The starting design was an 85-residue minibinder that laid its single strand along the sheet of its target, an arsenate reductase (glutaredoxin) from a Marinimicrobia bacterium, with a loop and helices resting alongside.

Target sequence: MRILEDLNIDYEVINYLKDPPSIDDLKIISKKLNLRPKQFIRKGEKDFLNNSINCFIDDDTKLFELMNMYPKIIERPIILINEKGCIGRPPENIYKII

Starting binder: SEREERREVARLLRQLLPGKNVIALSHPEPGEPPVSNLDVALAYFQINGMPPETVARVAAMPEAEKRRFLLGELRRAKAAQDAAQ

Backbone model:
Amino acid sequence: MRILEDLNIDYEVINYLKDPPSIDDLKIISKKLNLRPKQFIRKGEKDFLNNSINCFIDDDTKLFELMNMYPKIIERPIILINEKGCIGRPPENIYKII
Amino acid sequence: SEREERREVARLLRQLLPGKNVIALSHPEPGEPPVSNLDVALAYFQINGMPPETVARVAAMPEAEKRRFLLGELRRAKAAQDAAQ
């Protein structure tokens, strides 16, 4: 889905279904977020459930492969600013200590 | 007006992020708001040390309240930048 912005667009929007991040891109994103892939994966998505992805939750390499294959399981939006990034709309339980 | 506030958010972001590469990765579902300058503004403050609990509260605000809050933060950040000149 293309996102239309206000008159003064200050950022590039990448539709990750049209242009899914490569495995190398996902590793870069993970580094910029300072998060393991299990920390930015959407566990409620149909593709996560239907493909039993929870079985691989501690296998970062496998999760990157699965995110490339099923990009809807990647958390959204992710905002990258140069060498850093964050989850743009973090869930309400963001500071839950595990 | 809301339109003028949205334009000011965009203007201040451009001034605070000159030459920075900002990329939003998204695919919103129907009914989900598209990525906007408010998402970029909140990301800017997250990266610059806004406490996570404040981020969560701001993220949950209705859009008009969120815009006014972030506009205030952007104005203060710009004023601080100008004072450092």
């Amino acid at each position: 889905m293309r996102i239309l912005e206000d008159l003064n667009i200050d950022y590039e929007v990448i539709n990750y279904l049209k242009d899914p991040p490569s495995i190398d891109d996902l590793k870069i994103i993970s580094k910029k977020l300072n998060l393991r892939p299990k920390q930015f994966i959407r566990k409620g998505e149909k593709d996560f459930l239907n493909n039993s992805i929870n079985c691989f939750i501690d296998d970062d390499t496998k999760l990157f492969e699965l995110m490339n294959m099923y990009p809807k399981i990647i958390e959204r939006p992710i905002i990258l600013i140069n060498e850093k990034g964050c989850i743009g709309r973090p869930p309400e339980n963001i500071y839950k200590i595990i | 007006s809301e339109r003028e506030e949205r334009r000011e958010v965009a203007r201040l972001l451009r001034q605070l992020l000159p030459g920075k590469n900002v990329i939003a990765l998204s695919h919103p579902e129907p009914g989900e708001p598209p990525v906007s300058n408010l998402d970029v503004a909140l990301a800017y403050f997250q990266i610059n040390g806004m406490p996570p609990e404040t981020v969560a509260r701001v993220a949950a605000m209705p859009e008009a309240e969120k815009r006014r809050f972030l506009l205030g933060e952007l104005r203060r950040a710009k004023a601080a930048q100008d004072a450092a000149q």

Binder residues 22 to 26 made backbone hydrogen bonds with target Glu12, Ile14, Tyr16, Ile78 and Leu80. The binder's second helix covered target Tyr11, Ile79 and Ile81, while acidic binder residues paired with target Arg76 and Arg89. All structures and changes in binding described here were computed, not measured. Each trial mutated the parent, meaning the best binder up to that point.

Trial 1 put methionine in place of Arg7, a first-helix residue that only grazed target Leu7. Binding was predicted to stay about the same, and the parent was kept. Methionine settled against Leu7, but that contact apparently added little.

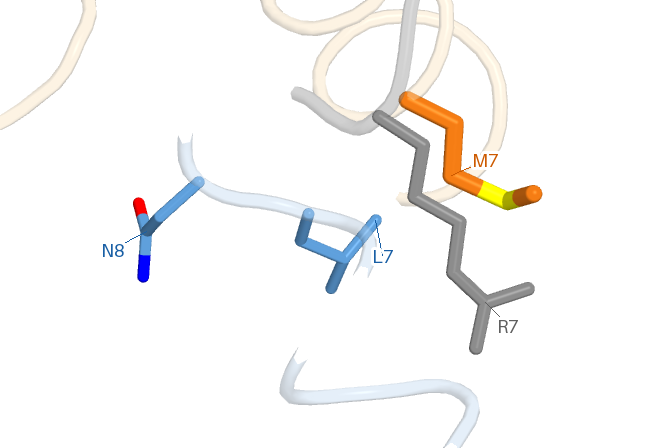
Methionine in place of Arg7 near target Leu7 and Asn8, with the old side chain gray, the new one orange and the target blue. Each close-up shows one of several predicted models, with close polar atoms joined by dashes; a bond that most other predictions lack is treated as absent in the text.

Trial 2 combined leucine in place of Arg7 with glutamate in place of Ala24, a strand residue resting on target Val13. The pair was computed to be unfavorable and was dropped. Leucine met target Leu7, and glutamate kept alanine's contacts. A charge beside hydrophobic Val13 may have been costly, though neither mutation was tested alone.

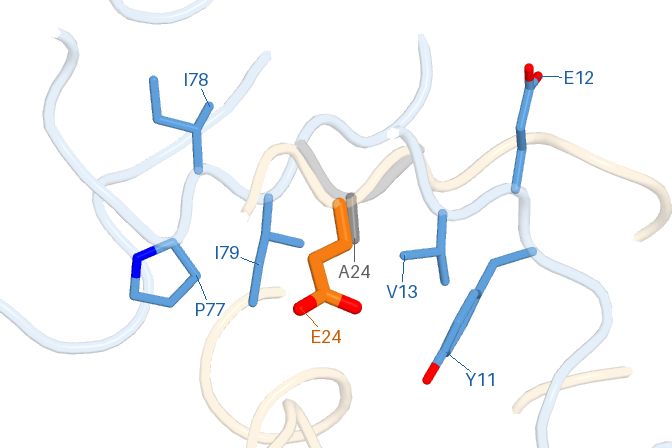
Glutamate in place of Ala24, with target Tyr11, Val13 and Ile79.

Trial 3 introduced tyrosine in place of Ser26, a strand residue touching target Pro77, and isoleucine in place of Val40, which met target Tyr11 from the second helix. Together they were predicted to boost binding, giving a new parent. Tyrosine lay against both Arg76 and Pro77 of the target, and isoleucine additionally reached Ile79. Either larger side chain could have helped by burying more surface.

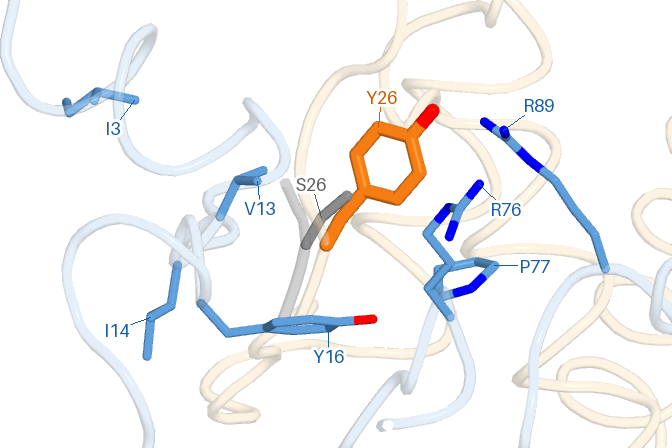
Tyrosine in place of Ser26, with target Arg76, Pro77 and Arg89.

Trial 4 placed valine in place of His27 and leucine in place of Pro28, both in the loop after the strand. Histidine had touched target Tyr16 and Leu17 and hydrogen-bonded to Arg76; proline had skimmed target Asn15. This was predicted to diminish binding, so the parent stood. Valine kept the packing without the hydrogen bond, and leucine gained nothing. The lost bond or a looser loop might be responsible.

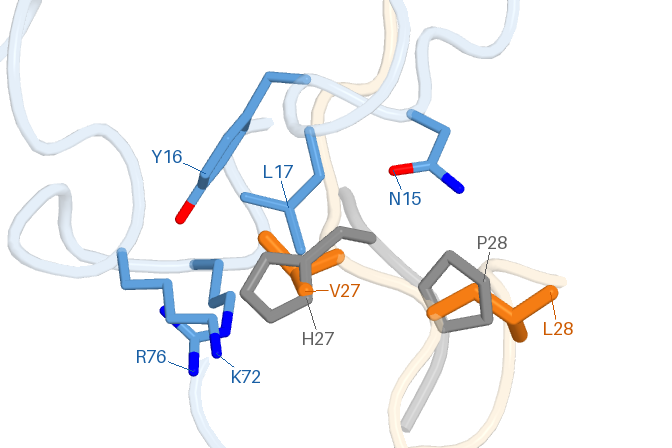
Valine in place of His27 and leucine in place of Pro28, with target Asn15, Leu17 and Arg76.

Trial 5 tried phenylalanine in place of Ala24, over target Val13, and valine in place of Tyr26, over target Arg76 and Pro77. The result was computed to be strongly unfavorable and was discarded. Phenylalanine reached target Tyr11 and Ile79, but binder Ile40 lost Ile79, and valine gave up tyrosine's packing. Crowding at one position and a gap at the other were both plausible.

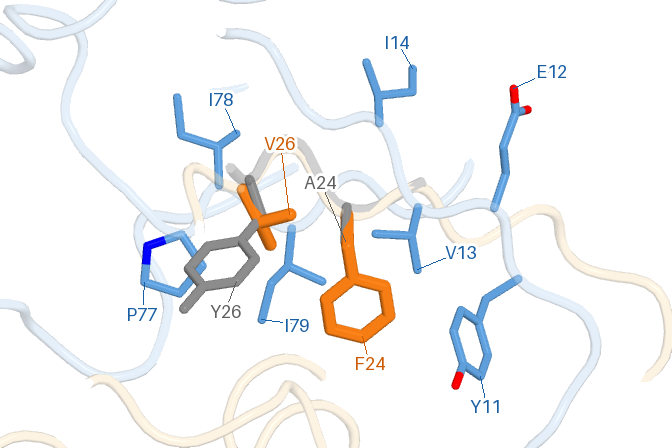
Phenylalanine in place of Ala24 and valine in place of Tyr26, with target Tyr11, Val13, Pro77 and Ile79.

Trial 6 used valine in place of Arg14, which hydrogen-bonded from the first helix to the backbone of target Asn8. The mutation was predicted to diminish binding and was not kept. Valine touched target Ile9, probably a poor exchange for the polar contact.

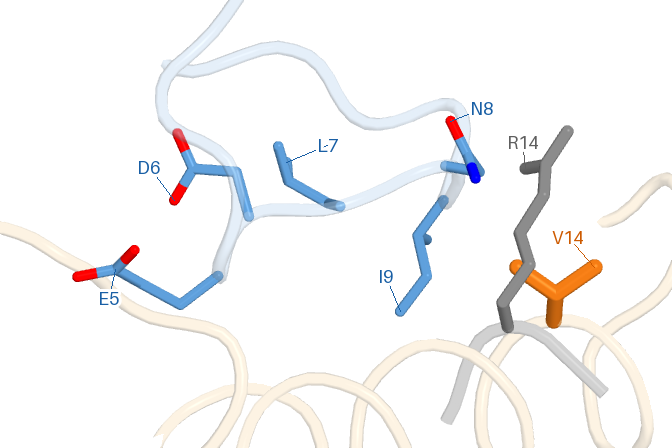
Valine in place of Arg14, with target Asn8 and Ile9.

Trial 7 put valine in place of Ala24, whose methyl group met target Val13. This was computed to be favorable, and the variant became the parent. Valine kept the backbone bonds and extended to target Ile79, while binder Tyr26 gained a hydrogen bond to target Arg89. Compact, hydrophobic and branched near the backbone, valine suits strands and probably filled spare room.

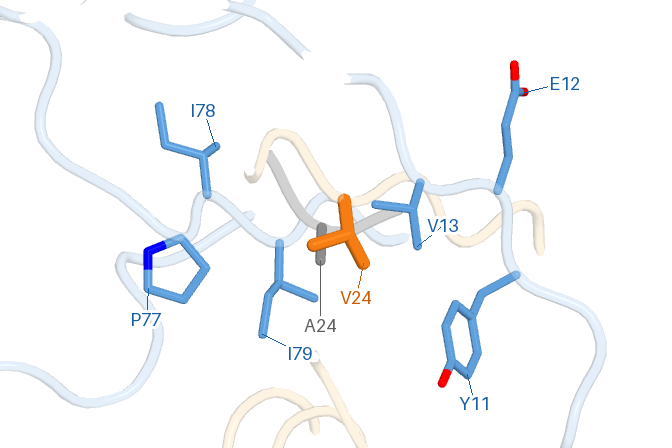
Valine in place of Ala24, with target Val13 and Ile79.

Trial 8 paired leucine in place of Val35, a loop residue against target Tyr11, with asparagine in place of Ile47, which covered target Ile81, Lys84 and Gly85 from the second helix. Predicted to diminish binding sharply, the pair was rejected. No reliable bound arrangement emerged, leaving no contacts to interpret. A polar amide on a hydrophobic patch was one possible cause.

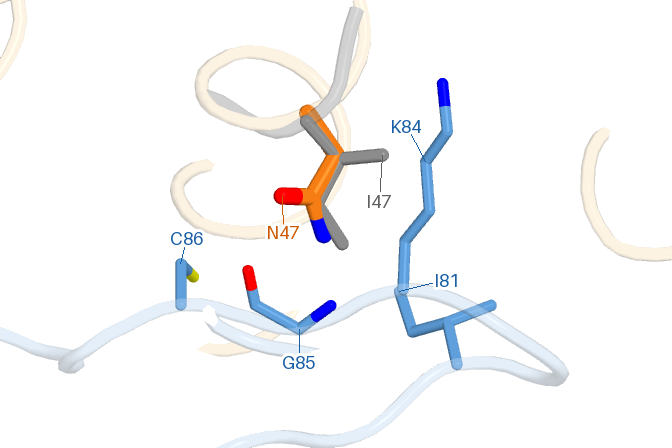
Asparagine in place of Ile47, overlaid on the parent's pose, with target Ile81, Lys84 and Gly85.

Trial 9 tested threonine in place of Ala43, which faced target Ile79 from the second helix. It was computed to be highly unfavorable, and alanine stayed. Threonine also touched target Ile81 and Cys86, so more contact did not mean a better fit. The site may be too tight for anything beyond a methyl group, and threonine also suits helices poorly.

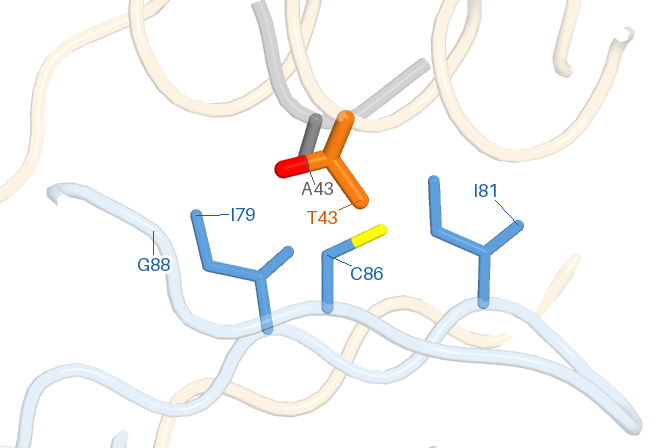
Threonine in place of Ala43, with target Ile79, Ile81 and Cys86.

Trial 10 brought isoleucine in place of Val35, against target Tyr11, and arginine in place of Asn37, a second-helix residue hydrogen-bonded to target Asn8 and the Leu7 backbone. The combination was predicted to boost binding and was carried forward. Isoleucine added packing on target Pro77, and arginine traded the hydrogen bonds for a salt bridge with target Asp10. Either gain could explain the improvement.

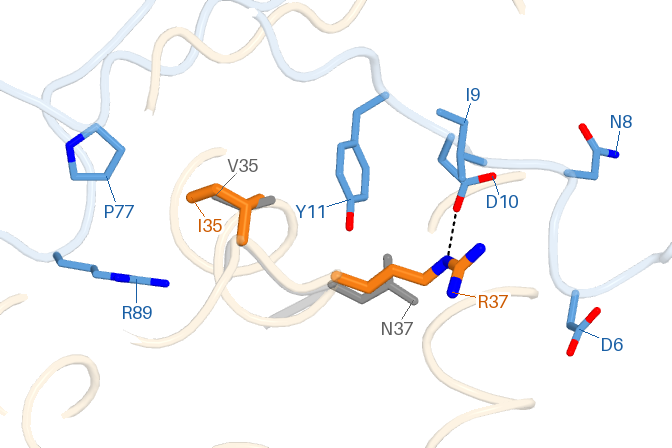
Arginine in place of Asn37 and isoleucine in place of Val35, with target Asp10, Tyr11 and Pro77.

Trial 11 set glutamate in place of Asp39 and serine in place of Ala59. Both had met target Arg89, aspartate through a salt bridge from the second helix and alanine by packing from the third. The pair was computed to be unfavorable and was set aside. The bridge survived, but serine lost contact, and binder Gln46 lost its hydrogen bond to the target's Ile87 backbone. The longer acid may have nudged the helix.

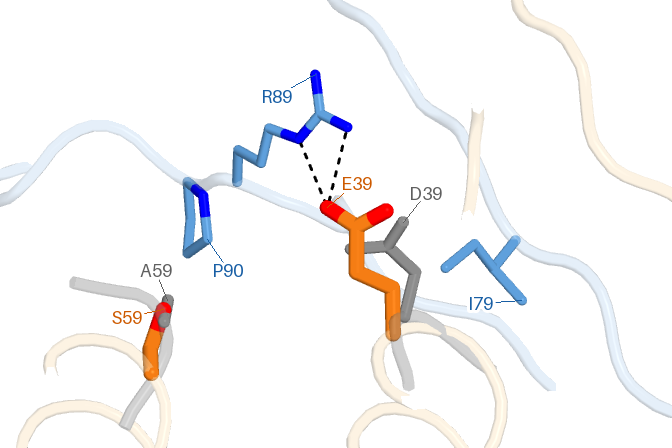
Glutamate in place of Asp39 and serine in place of Ala59, with target Arg89 and Pro90.

Trial 12 had glycine in place of Lys20, a loop residue touching target Asn82, and methionine in place of Ile47, which lay across target Ile81 and Lys84 to Cys86. Predicted binding hardly moved, and the parent remained. Glycine nearly lost Asn82, while methionine preserved isoleucine's contacts, suggesting that a flexible hydrophobic chain could serve there too.

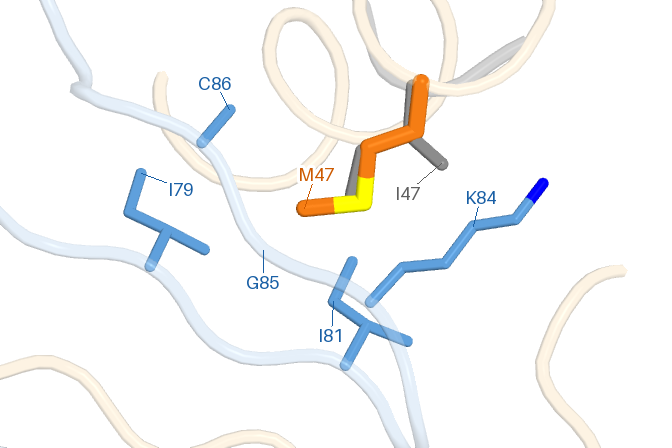
Methionine in place of Ile47, with target Ile81, Lys84, Gly85 and Cys86.

Trial 13 altered the third helix, with arginine in place of Glu53, which had no lasting target contact, and serine in place of Ala59, beside target Arg89. The pair was computed to be neutral and was not adopted. Arginine reached target Tyr95, and serine brushed Arg89 and Pro90. Unless arginine masked a cost, serine was tolerated, pointing toward glutamate as the problem in trial 11.

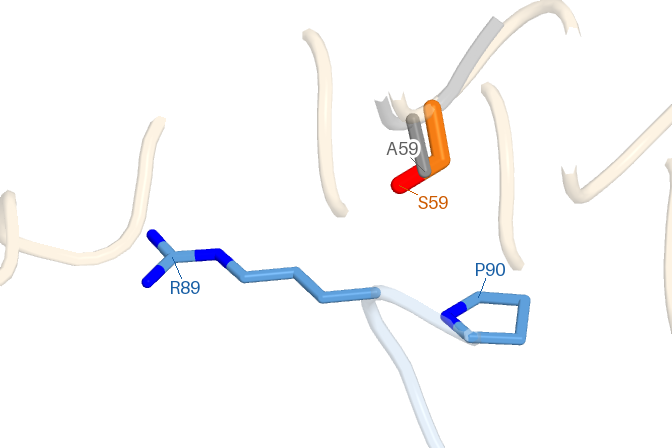
Serine in place of Ala59, with target Arg89 and Pro90.

Trial 14 put histidine in place of Lys20, next to target Asn82. No real change in binding was predicted, so lysine stayed. Histidine hydrogen-bonded to Asn82 and touched target Ile81, yet, as with glycine, the side chain here seemed to matter little.

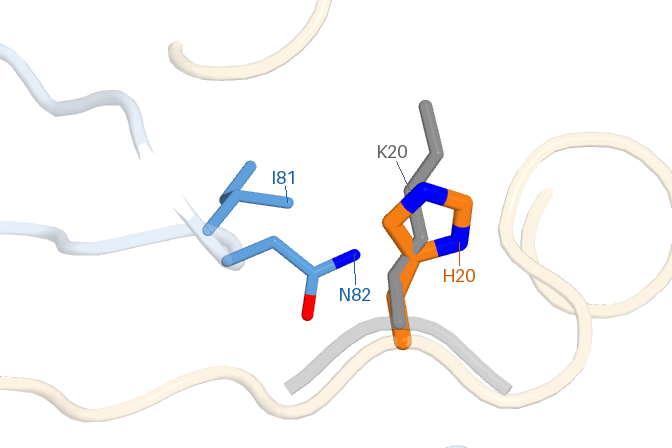
Histidine in place of Lys20, with target Ile81 and Asn82.

Trial 15 joined alanine in place of Ser36, a loop residue grazing target Tyr11, with glutamate in place of Asp39, the partner of target Arg89. This was predicted to diminish binding greatly and was abandoned. Alanine made no steady contact; glutamate kept the bridge, but the binder's Gln46 hydrogen bond vanished again. Serine may also have capped the start of the second helix, which alanine's side chain cannot do.

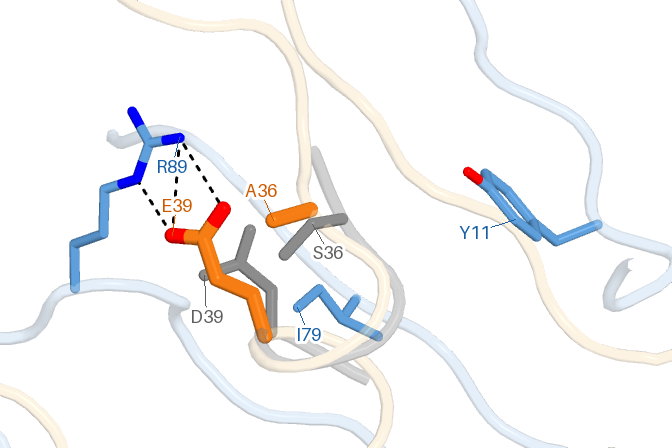
Glutamate in place of Asp39 and alanine in place of Ser36, with target Tyr11 and Arg89.

Trial 16 restored serine in place of Tyr26, which contacted target Arg76, Pro77 and Arg89, and valine in place of Ile40, against target Tyr11. The reversal was computed to be very unfavorable, leaving the parent intact. Valine still met Tyr11, whereas serine retained only backbone bonds. That suggested tyrosine mattered more, although the two were not separated.

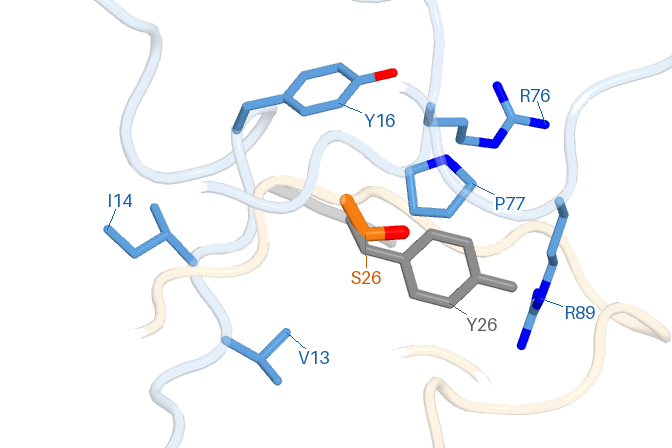
Serine in place of Tyr26, with target Arg76, Pro77 and Arg89.

Trial 17 tried tyrosine in place of Ile47, over target Ile81 and Lys84 to Cys86. It was predicted to diminish binding and was passed over. The ring kept Ile81 and Lys84 but lost Gly85 and Cys86, perhaps being too rigid to follow the surface as isoleucine and methionine had.

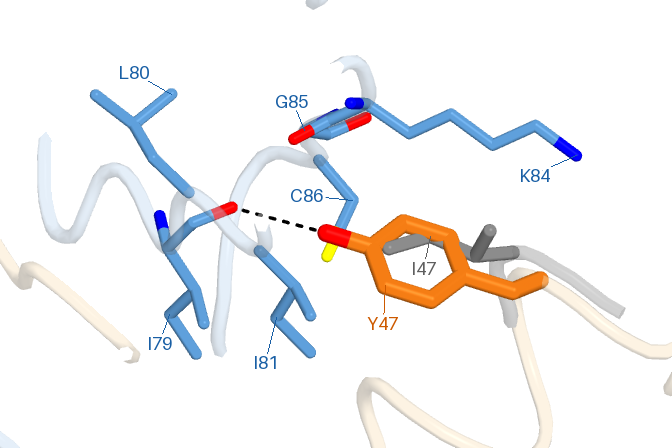
Tyrosine in place of Ile47, with target Ile81, Lys84, Gly85 and Cys86.

Trial 18 used phenylalanine in place of Leu25, a strand residue touching target Tyr16 and backbone-bonded to Ile78. The computed effect was negligible, and leucine was retained. Phenylalanine added packing with target Ile14, Pro21, Ile29, Ile78 and Leu80; the contacts did not explain why this brought no gain.

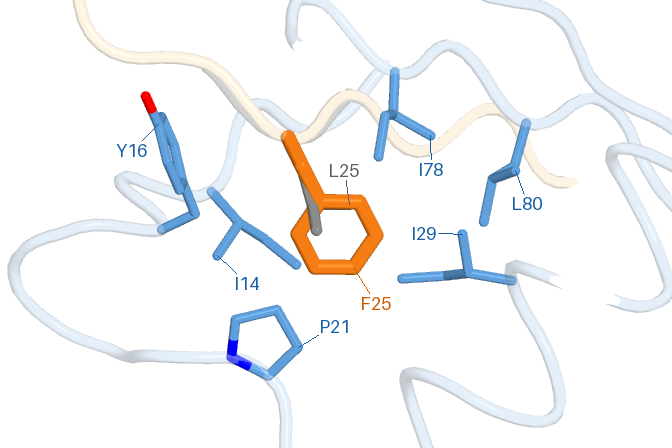
Phenylalanine in place of Leu25, with target Ile14, Tyr16, Ile29 and Leu80.

Trial 19 combined leucine in place of Val24, on target Val13 and Ile79, with tyrosine in place of Ala43, also on Ile79. The pair was predicted to diminish binding severely and was rejected. Leucine reached target Tyr11 and tyrosine target Gly88, but binder Tyr26 and His27 lost hydrogen bonds. Enlarging two residues around Ile79 probably overfilled the space.

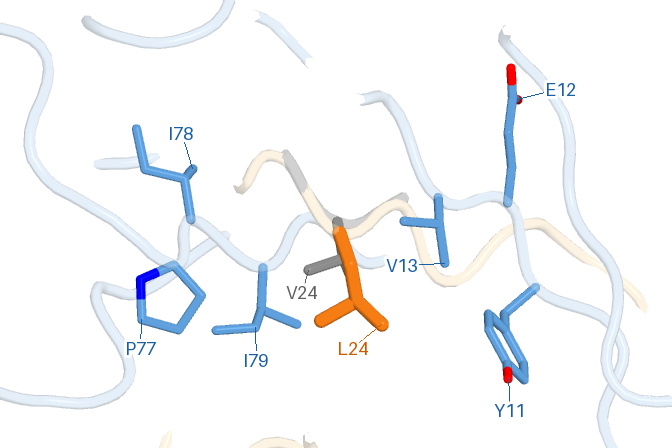
Leucine in place of Val24, with target Tyr11, Val13 and Ile79.

The best design was therefore the one from trial 10, carrying Val24, Tyr26, Ile35, Arg37 and Ile40. It was predicted to bind far better than the start, with a confidently modelled interface.

Final binder: SEREERREVARLLRQLLPGKNVIVLYHPEPGEPPISRLDIALAYFQINGMPPETVARVAAMPEAEKRRFLLGELRRAKAAQDAAQ

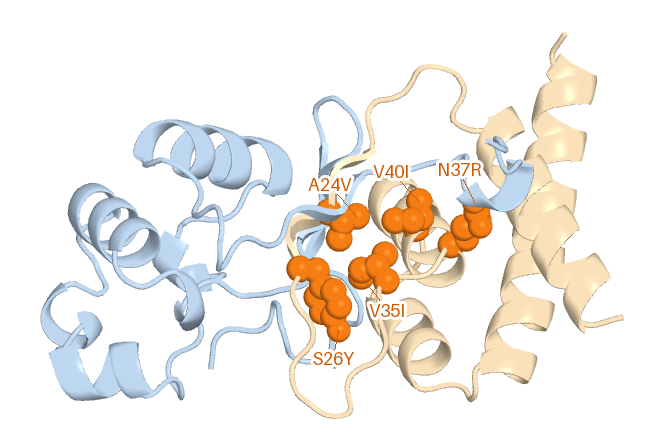
The final complex, with the target pale blue, the binder pale orange and the mutated side chains as orange spheres.

Against this target, the predictions favored a backbone-paired strand at binder positions 22 to 26, with closely fitted hydrophobic side chains around target Tyr11, Val13, Pro77, Ile79 and Ile81. That meant valine at binder position 24, alanine at 43, and isoleucine or methionine at 47, along with isoleucines at 35 and 40, which were only tested in pairs. Around this core, the preferred designs had binder Tyr26 against target Arg76 and Pro77, binder Arg37 facing target Asp10, and binder Asp39 facing target Arg89, while keeping the binder's Arg14, His27 and Ser36.

The predictions argued against anything larger than alanine at binder position 43 and against tyrosine at 47. With less certainty, because other mutations came along, they disfavored bulk or charge at 24, small residues at 26, glutamate at 39 and asparagine at 47. Added contacts at 7, 20, 25 and 53 brought no predicted gain, so a good fit appeared to matter more than simply touching more of the target.